# A nanobody against 3-isopropylmalate dehydratase

The target is 3-isopropylmalate dehydratase from Mucilaginibacter.

Target sequence: MEIMDLYGKKIKIIDLQLAILQADDFRHYQLNGSDKAEYNRQQQAYWEDIYIKLMLLEQQQDNHETEKLD

Starting nanobody, numbered sequentially along the chain: QVQLQESGGGTVQPGGSLKLSCSAAPEYFKLLQLVGWFRQAPGQEREFVAGIRRIGDRTYYADSVKGRFTISRDNAMNAVYLQMNSVKAEDTAVYYCAASPIFTSPRDPEQYFYWGQGTQVTVSS

Computed backbone of the complex, before any changes:
């Protein structure tokens, strides 16, 4: 299974629950220093988008119905 | 930016050894779930060399380097190493460290999110 990032890069998800935990940890990372604000904002936006897409994919799996019509 | 810094490149004779290092800031390093080494020789595509998964320290190697190269992680030094033994002329390349904050396909360079600047390894004569 895969998601697409903000720039069209396909990211392969091997273990969805693990990827959620790892992205959640990483999305809070910030570089120290008053001159890093723009970098931190861009990285936060990128990894928050990844995290949201993983959570949406998890909701689809939590609504998993083996009898769902094709 | 995640500052991956490679070091340890240089010139080495065939059959010799060289150790490459890839480091990052401590708080960032602990969040890296996959670190890999790739290499690119002139006129060639970038190829996978080795990778290490944080969980369980599982390692991955290209067939061309199995038994000669060893990847390892040192959490105290916040670094990943590539020990290159029994080097050959075909090992001449720029070696890149790459990292992912989530575990993904270790052999696919497009699945890595952060890249170092590269360090030259030259196997001379």
């Amino acid at each position: 299974m895969e998601i697409m990032d903000l720039y069209g890069k396909k990211i392969k998800i091997i273990d969805l629950q693990l990827a959620i935990l790892q992205a959640d940890d990483f999305r809070h990372y910030q570089l120290n220093g008053s001159d890093k604000a723009e970098y931190n904002r861009q990285q936060q936006a990128y990894w928050e988008d990844i995290y949201i897409k993983l959570m949406l994919l998890e909701q689809q799996q939590d609504n998993h119905e083996t009898e769902k019509l094709d | 930016q995640v500052q991956l810094q490679e070091s340890g490149g240089g010139t080495v004779q065939p059959g010799g050894s060289l150790k490459l290092s890839c480091s990052a800031a401590p708080e960032y390093f602990k969040l890296l779930q996959l670190v890999g080494w790739f290499r690119q020789a002139p006129g060639q595509e970038r190829e996978f060399v080795a990778g290490i998964r944080r969980i369980g320290d599982r390692t991955y190697y290209a067939d061309s380097v199995k038994g000669r190269f060893t990847i390892s992680r040192d959490n105290a030094m916040n670094a990943v190493y590539l020990q290159m033994n029994s080097v050959k002329a075909e090992d001449t390349a720029v070696y890149y460290c790459a990292a992912s904050p989530i575990f993904t396909s270790p052999r696919d360079p497009e699945q890595y999110f952060y890249w170092g600047q590269g360090t030259q390894v030259t196997v001379s004569s």

All structures and effects on binding described here are computed, not measured.

## The helical face around target Q22 and W47

Round 1 makes the swap Q33L in the binder's CDR1 loop, where Q33 lies against target Q22 and hydrogen-bonds to it. The swap is predicted to be very harmful, and no reliable complex emerges. Leucine's side chain cannot make that hydrogen bond, which the starting design may depend on.

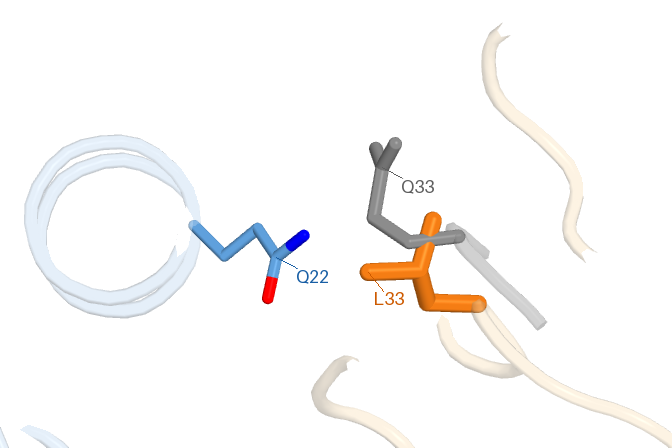
Q33L beside target Q22, with the old side chain in gray, the new one in orange and target residues in blue. The close-ups each come from a single predicted structure, whose polar contacts are dashed; the text counts only contacts that most of the models share.

Round 2 tries P101L in CDR3. This proline rests on the aromatic rings of target F26 and W47. The modelled interface deteriorates sharply, leaving the binder without a convincing placement. Leucine is also hydrophobic, so the loss probably reflects proline's compact shape or its restraint on the backbone.

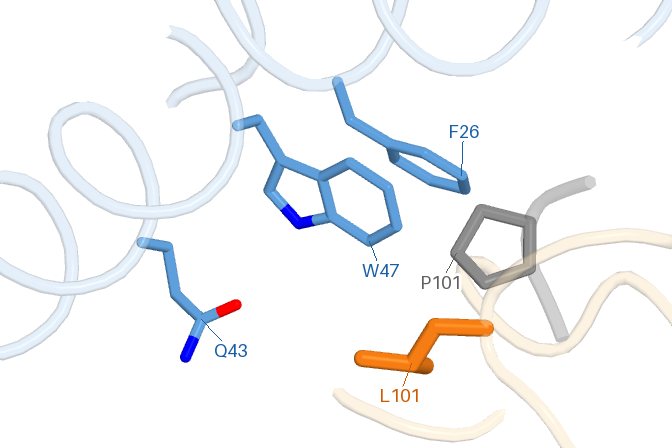
P101L with target F26, Q43 and W47.

Round 3 pairs S105N with F113Y in CDR3. Binder S105 only grazes target K12 and I14, while F113 sits among target I11, Y46 and W47. Together the swaps are predicted to be very harmful. No dependable pose results; an added hydroxyl might suit that hydrophobic cluster poorly, but the asparagine could also be responsible.

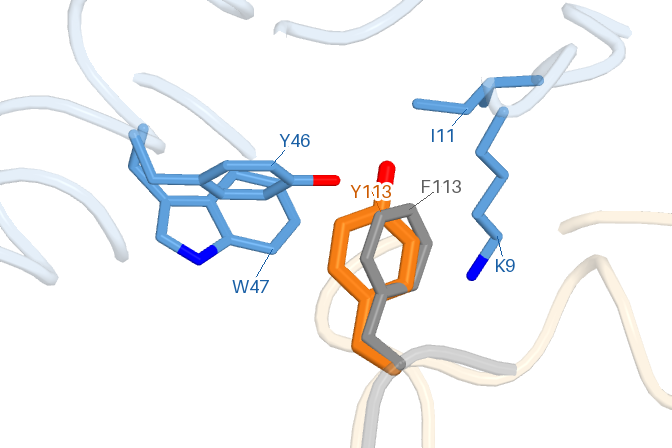
F113Y, laid onto the earlier design's pose, with target K9, I11, Y46 and W47.

Round 4 introduces I102D at a CDR3 position that leans on target Q22 and A23. The predicted harm is large, and the binding geometry becomes uncertain. Aspartate likely pays a high price for shedding water where a hydrocarbon side chain fits.

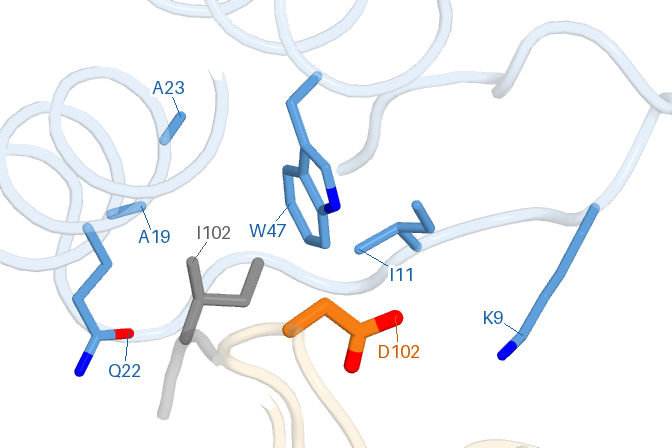
I102D near target A19, Q22, A23 and W47.

Round 5 combines T104W and F113W. Binder T104 hydrogen-bonds to the backbone of target K12, and F113 occupies the target's I11, Y46 and W47 cluster. The modelled interface deteriorates severely. With no trustworthy structure to inspect, crowding by either tryptophan is only a plausible guess.

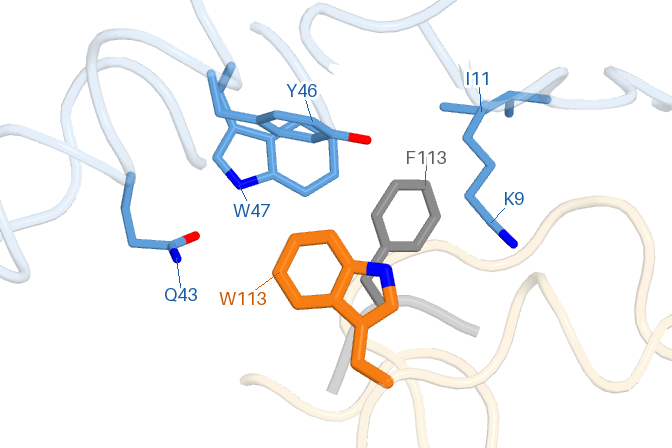
F113W among target I11, Y46 and W47.

Round 6 joins Q33T to P101I, changing the binder's hydrogen-bond partner for target Q22 and its proline against target F26 and W47. The pair is predicted to be very harmful and yields no clear docking arrangement. Threonine may be too short to reach, or isoleucine may distort the loop.

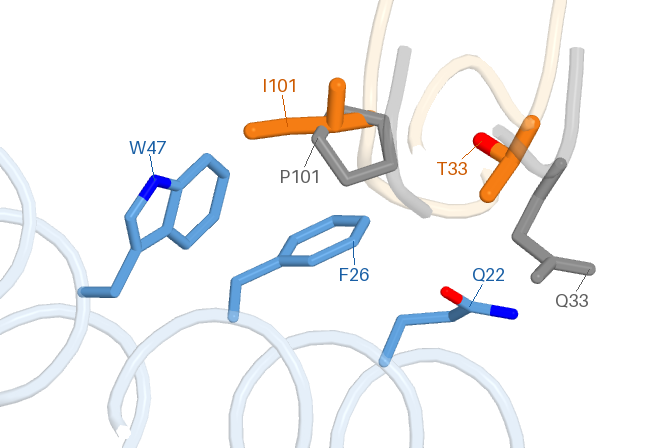
P101I and Q33T with target Q22, F26 and W47.

## CDR3 along target residues K12 to A19

Round 7, still working from the starting design, makes F103P. Binder F103 touches target I14, and its backbone hydrogen-bonds to target Q22. The modelled interface improves, and F103P is carried forward in the best design so far.

P103 nestles against target D15, L18 and A19 and forms a backbone-to-backbone hydrogen bond with target I14. Elsewhere, binder R53 gains a salt bridge to target D15, and the backbone of binder P101 now bonds to target Q22. Binder Q33 gives up its hydrogen bond to that glutamine and gains packing on target L18, while binder T104 and Y112 lose their bonds to target K12 and K9, respectively. Such widespread change suggests that proline sets the loop in a shape that fits better.

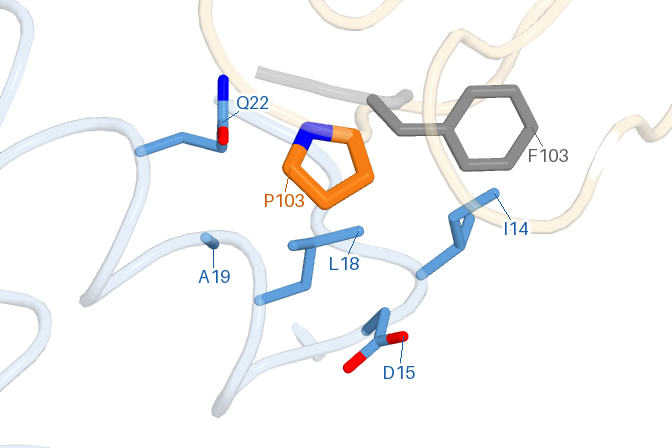
F103P with target I14, D15, L18, A19 and Q22.

Round 8 tries T104M with S105Y. Both original residues now lie against target K12, and S105 also pairs with it through a backbone hydrogen bond. The swaps are predicted to be very harmful, with no credible bound arrangement. A loop running this close to a target strand may have little room for larger side chains.

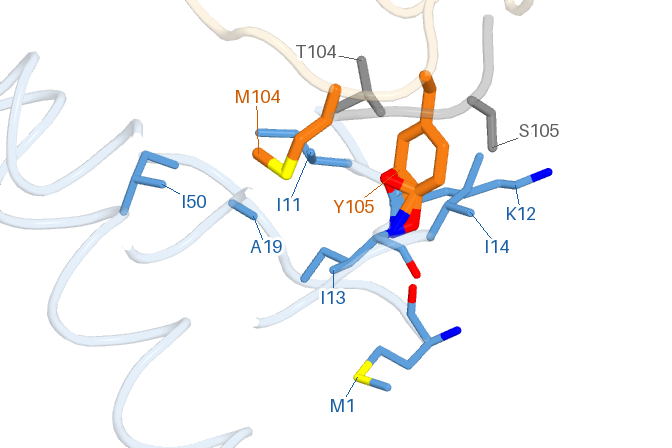
S105Y and T104M near target I11, K12, I13 and I14.

## CDR1 and CDR3 across the helix and strand

Round 9 makes L31G in CDR1, where the binder's leucine covers target F26 and Y29. The modelled interface deteriorates. G31 makes a backbone hydrogen bond to target Q22 but loses the aromatic contacts, and binder E27, I55 and I102 lose packing on target Y29, L18 and A23, respectively. The leucine's bulk apparently helps seat several loops.

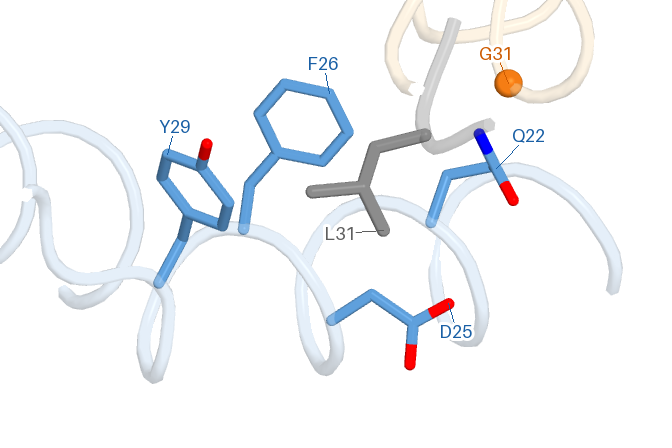
Binder L31G with target Q22, D25, F26 and Y29.

Round 10 tests T104W alone, replacing the threonine that rests on target K12. This is predicted to be very harmful, and the binder finds no well-defined position. Tryptophan needs no accompanying swap to do damage here, probably because it is too large for the space beside the strand.

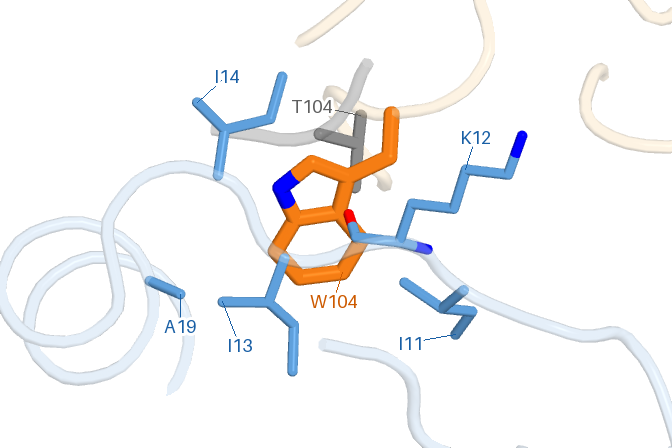
T104W with target I11, K12, I13, I14 and A19.

Round 11 applies I102D to the design containing P103, in which I102 contacts target A19, Q22, A23 and W47. The modelled interface deteriorates greatly, again without a reliable complex. The same result in two settings supports the inference that this largely nonpolar patch resists a buried carboxylate.

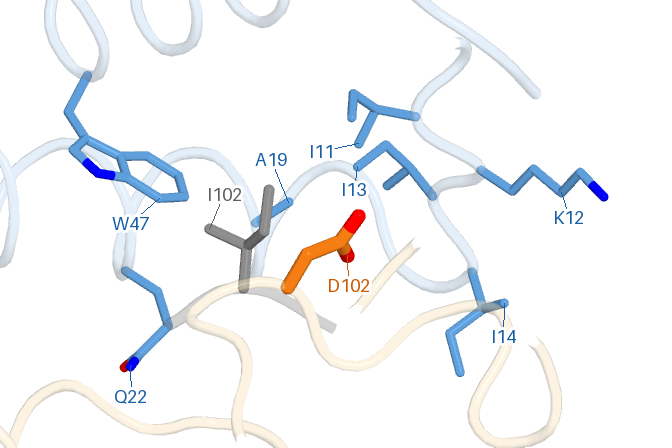
I102D, laid onto the earlier design's pose, near target I11, A19, Q22 and W47.

Round 12 combines Q33L and T104V. Binder Q33 now touches target L18 and Q22 without a hydrogen bond, and T104 lies against target K12. The pair is predicted to be helpful, and both swaps enter the best design so far.

L33 keeps the glutamine's two neighbors, while V104 just brushes target I11 and I14. Binder P103 gains packing on target I14, and binder Y112 recovers its backbone bond to target K9. The binder's R53 salt bridge disappears, as does packing by its E27 and I55. Neither swap can take sole credit, but the contrast with round 1 is instructive. Both polar side chains lost their hydrogen bonds to the target when F103P arrived, which may make nonpolar replacements of similar size affordable.

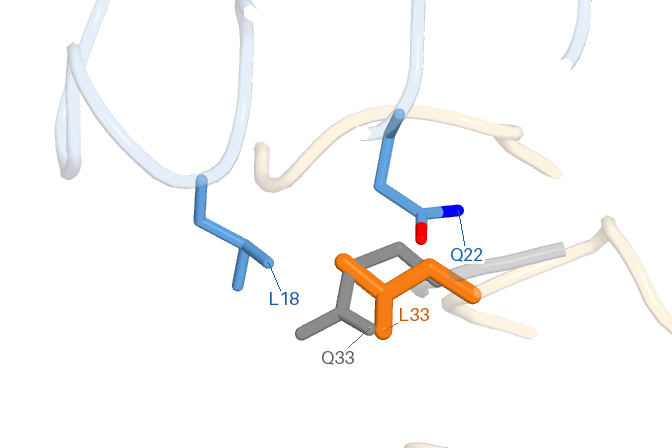
Q33L with target L18 and Q22.

Round 13 makes I55T in CDR2 together with V104A. Both old contacts are faint, I55 with target L18 and Q22, and V104 with target I11 and I14. The modelled interface deteriorates sharply. T55 has no lasting contact, and A104 only skims target I14. Binder I102 also loses packing on target Q22 and A23, and binder P103 on target I14. One or both replaced residues may therefore support the positions that do the packing.

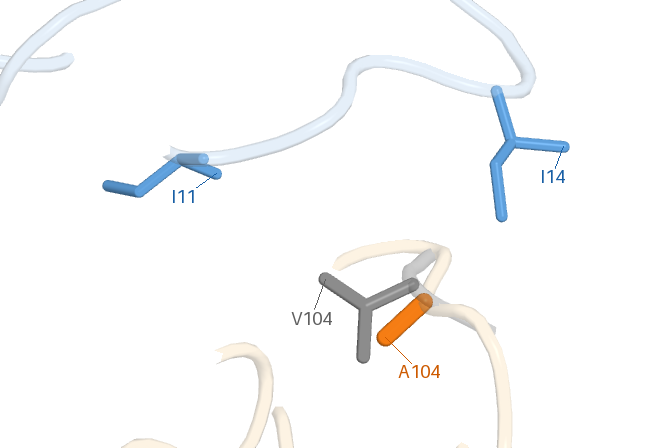
V104A with target I11 and I14.

Round 14 couples I55T with I102P. Binder I55 lies at the fringe of target L18 and Q22, whereas I102 fits against target A19, Q22, A23 and W47. The combination is predicted to be very harmful, leaving the pose unresolved. Proline could remove packing or overconstrain a loop with prolines on either side, though I55T may contribute too.

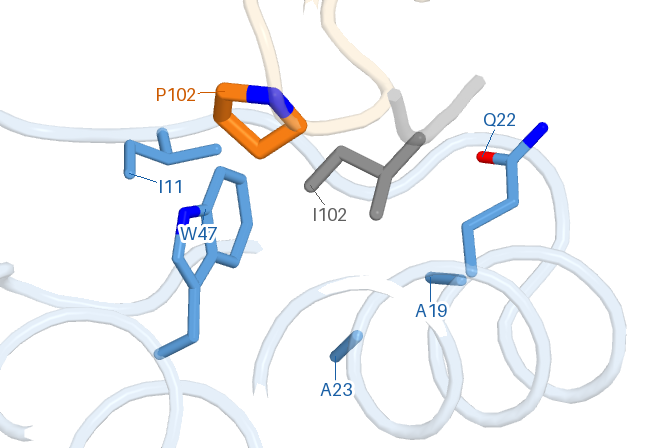
I102P with target I11, A19, Q22, A23 and W47.

## The aromatic patch at target F26 and Y29

Round 15 makes K30M and L31M in CDR1. Binder K30 touches target Y29; binder L31 covers target D25, F26 and Y29 and bonds through its backbone to target Q22. The modelled interface deteriorates severely.

M30 has no steady partner, and M31 keeps only the two aromatic contacts. Binder Y28, L33 and I102 lose packing on target F26, Q22 and A19, respectively. New contacts from binder E27 and a restored R53 salt bridge do not compensate. The two methionines may seat CDR1 differently, at a cost to the center of the interface.

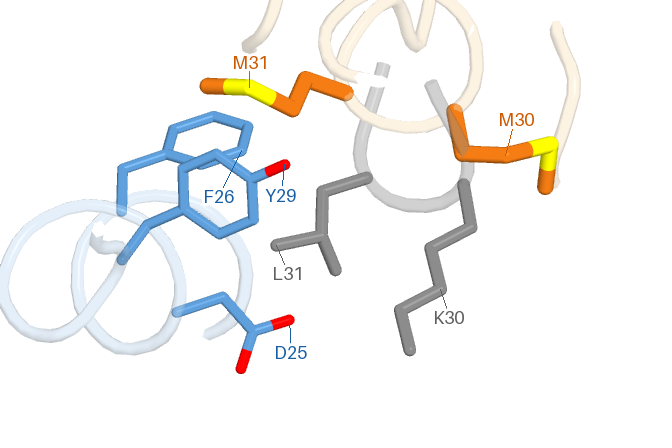
Binder L31M and K30M with target D25, F26 and Y29.

Round 16 pairs L31R with P103F, replacing the binder's leucine on target D25, F26 and Y29 and its proline on target I14, D15, L18 and A19. The predicted harm is large. R31 retains the aromatic contacts and forms a salt bridge with target D25, but F103 touches only target I14. Binder I102 slips off target A23 and W47, and binder R54 loses a hydrogen bond to target Q22. Given round 7, removing the proline is a likely cause, and arginine's own effect remains unknown.

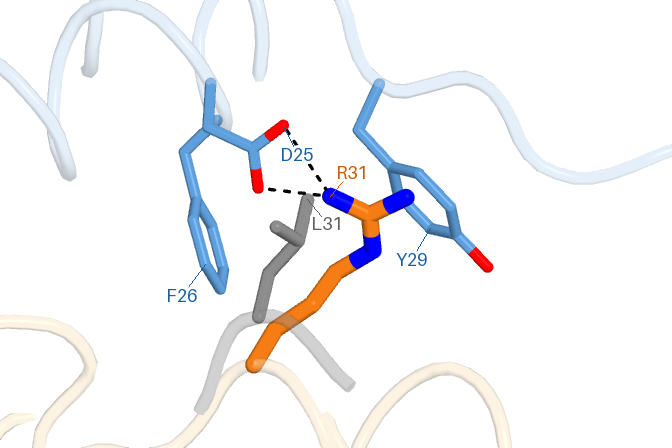
Binder L31R with target D25, F26 and Y29.

Round 17 tries P101S and Y114L in CDR3. Binder P101 rests on target F26 and W47, with a backbone bond to target Q22. Binder Y114 lies against target F26 and Q43 and hydrogen-bonds to target Q43 and W47. The swaps are predicted to be very harmful, and no convincing complex forms. Serine lacks proline's rigidity, and leucine lacks tyrosine's ring and hydroxyl, so either loss could matter.

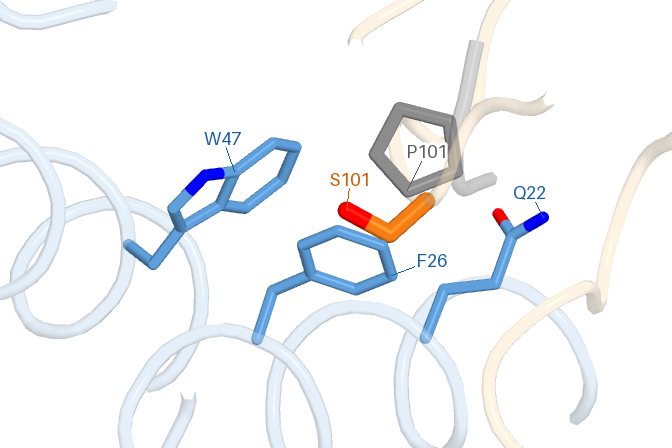
P101S with target Q22, F26 and W47.

Round 18 makes Y28F in CDR1, where the tyrosine contacts F26 and L31 of the target. The modelled interface improves, and the swap joins the best design so far. F28 lies against target F26 and Y29. In the binder's framework, Q1 gains packing on target L31 and a hydrogen bond to target K36, and Q3 bonds to target Y39, although binder L33 loses its packing on target Q22. Removing the hydroxyl may let the ring settle on the aromatic patch and the binder's N-terminus fit alongside.

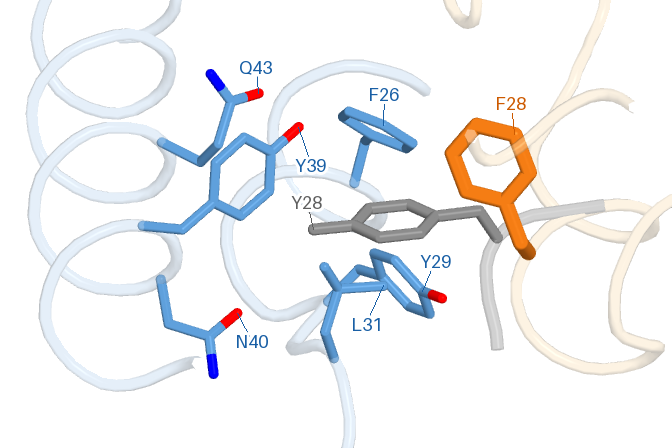
Y28F near target F26, Y29, L31 and Y39.

Round 19 tests L31F at the binder leucine spanning target D25, F26 and Y29. The swap is predicted to be harmless, with no clear gain, so leucine stays. F31 keeps the same packing partners and the backbone bond to target Q22, suggesting that either hydrophobic side chain covers this surface adequately.

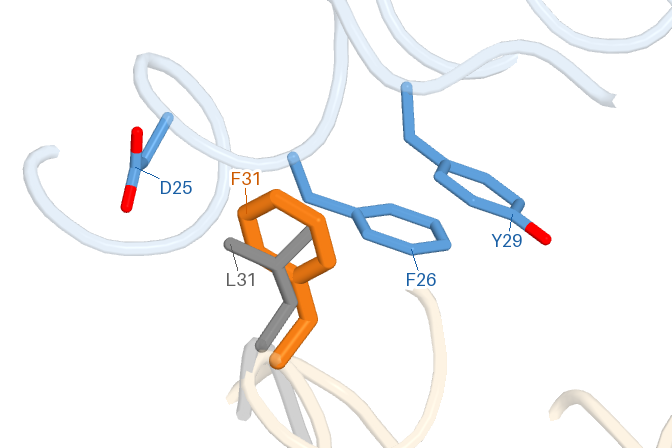
Binder L31F with target D25, F26 and Y29.

## The whole interface

The best design overall carries Y28F, Q33L, F103P and T104V. Its modelled interface is much improved over the start and is predicted with confidence.

Final sequence: QVQLQESGGGTVQPGGSLKLSCSAAPEFFKLLLLVGWFRQAPGQEREFVAGIRRIGDRTYYADSVKGRFTISRDNAMNAVYLQMNSVKAEDTAVYYCAASPIPVSPRDPEQYFYWGQGTQVTVSS

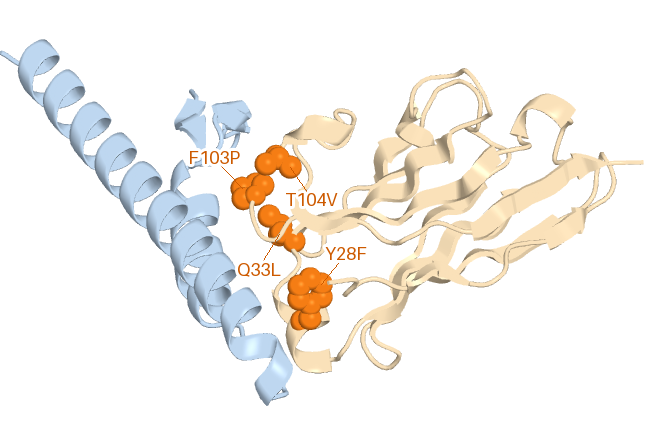
The final complex, with the target in pale blue, the binder in pale orange and side chains that differ from the start as orange spheres.

The predictions favor a compact, stiff, nonpolar CDR3 segment against the target's helices. Binder P101 covers target F26 and W47, I102 fits among target A19, Q22, A23 and W47, and P103 meets target I14, D15, L18 and A19. Further along, binder F113 occupies the target's I11, Y46 and W47 cluster, and Y114 hydrogen-bonds to target Q43 and W47; both seem worth keeping, though they are changed only in paired swaps. Binder residues 110 to 112 add hydrogen bonds along the target strand.

In CDR1, the predictions favor phenylalanine at 28 and leucine or phenylalanine at 31 to cover target F26 and Y29. With P103 in place, they also favor leucine at 33 together with valine at 104.

They disfavor aspartate at binder position 102, tryptophan at 104, leucine at 101 and glycine at 31. They also counsel caution about trimming residues whose contacts look faint, trading packing for a salt bridge, or replacing binder Q33 while it still hydrogen-bonds to target Q22.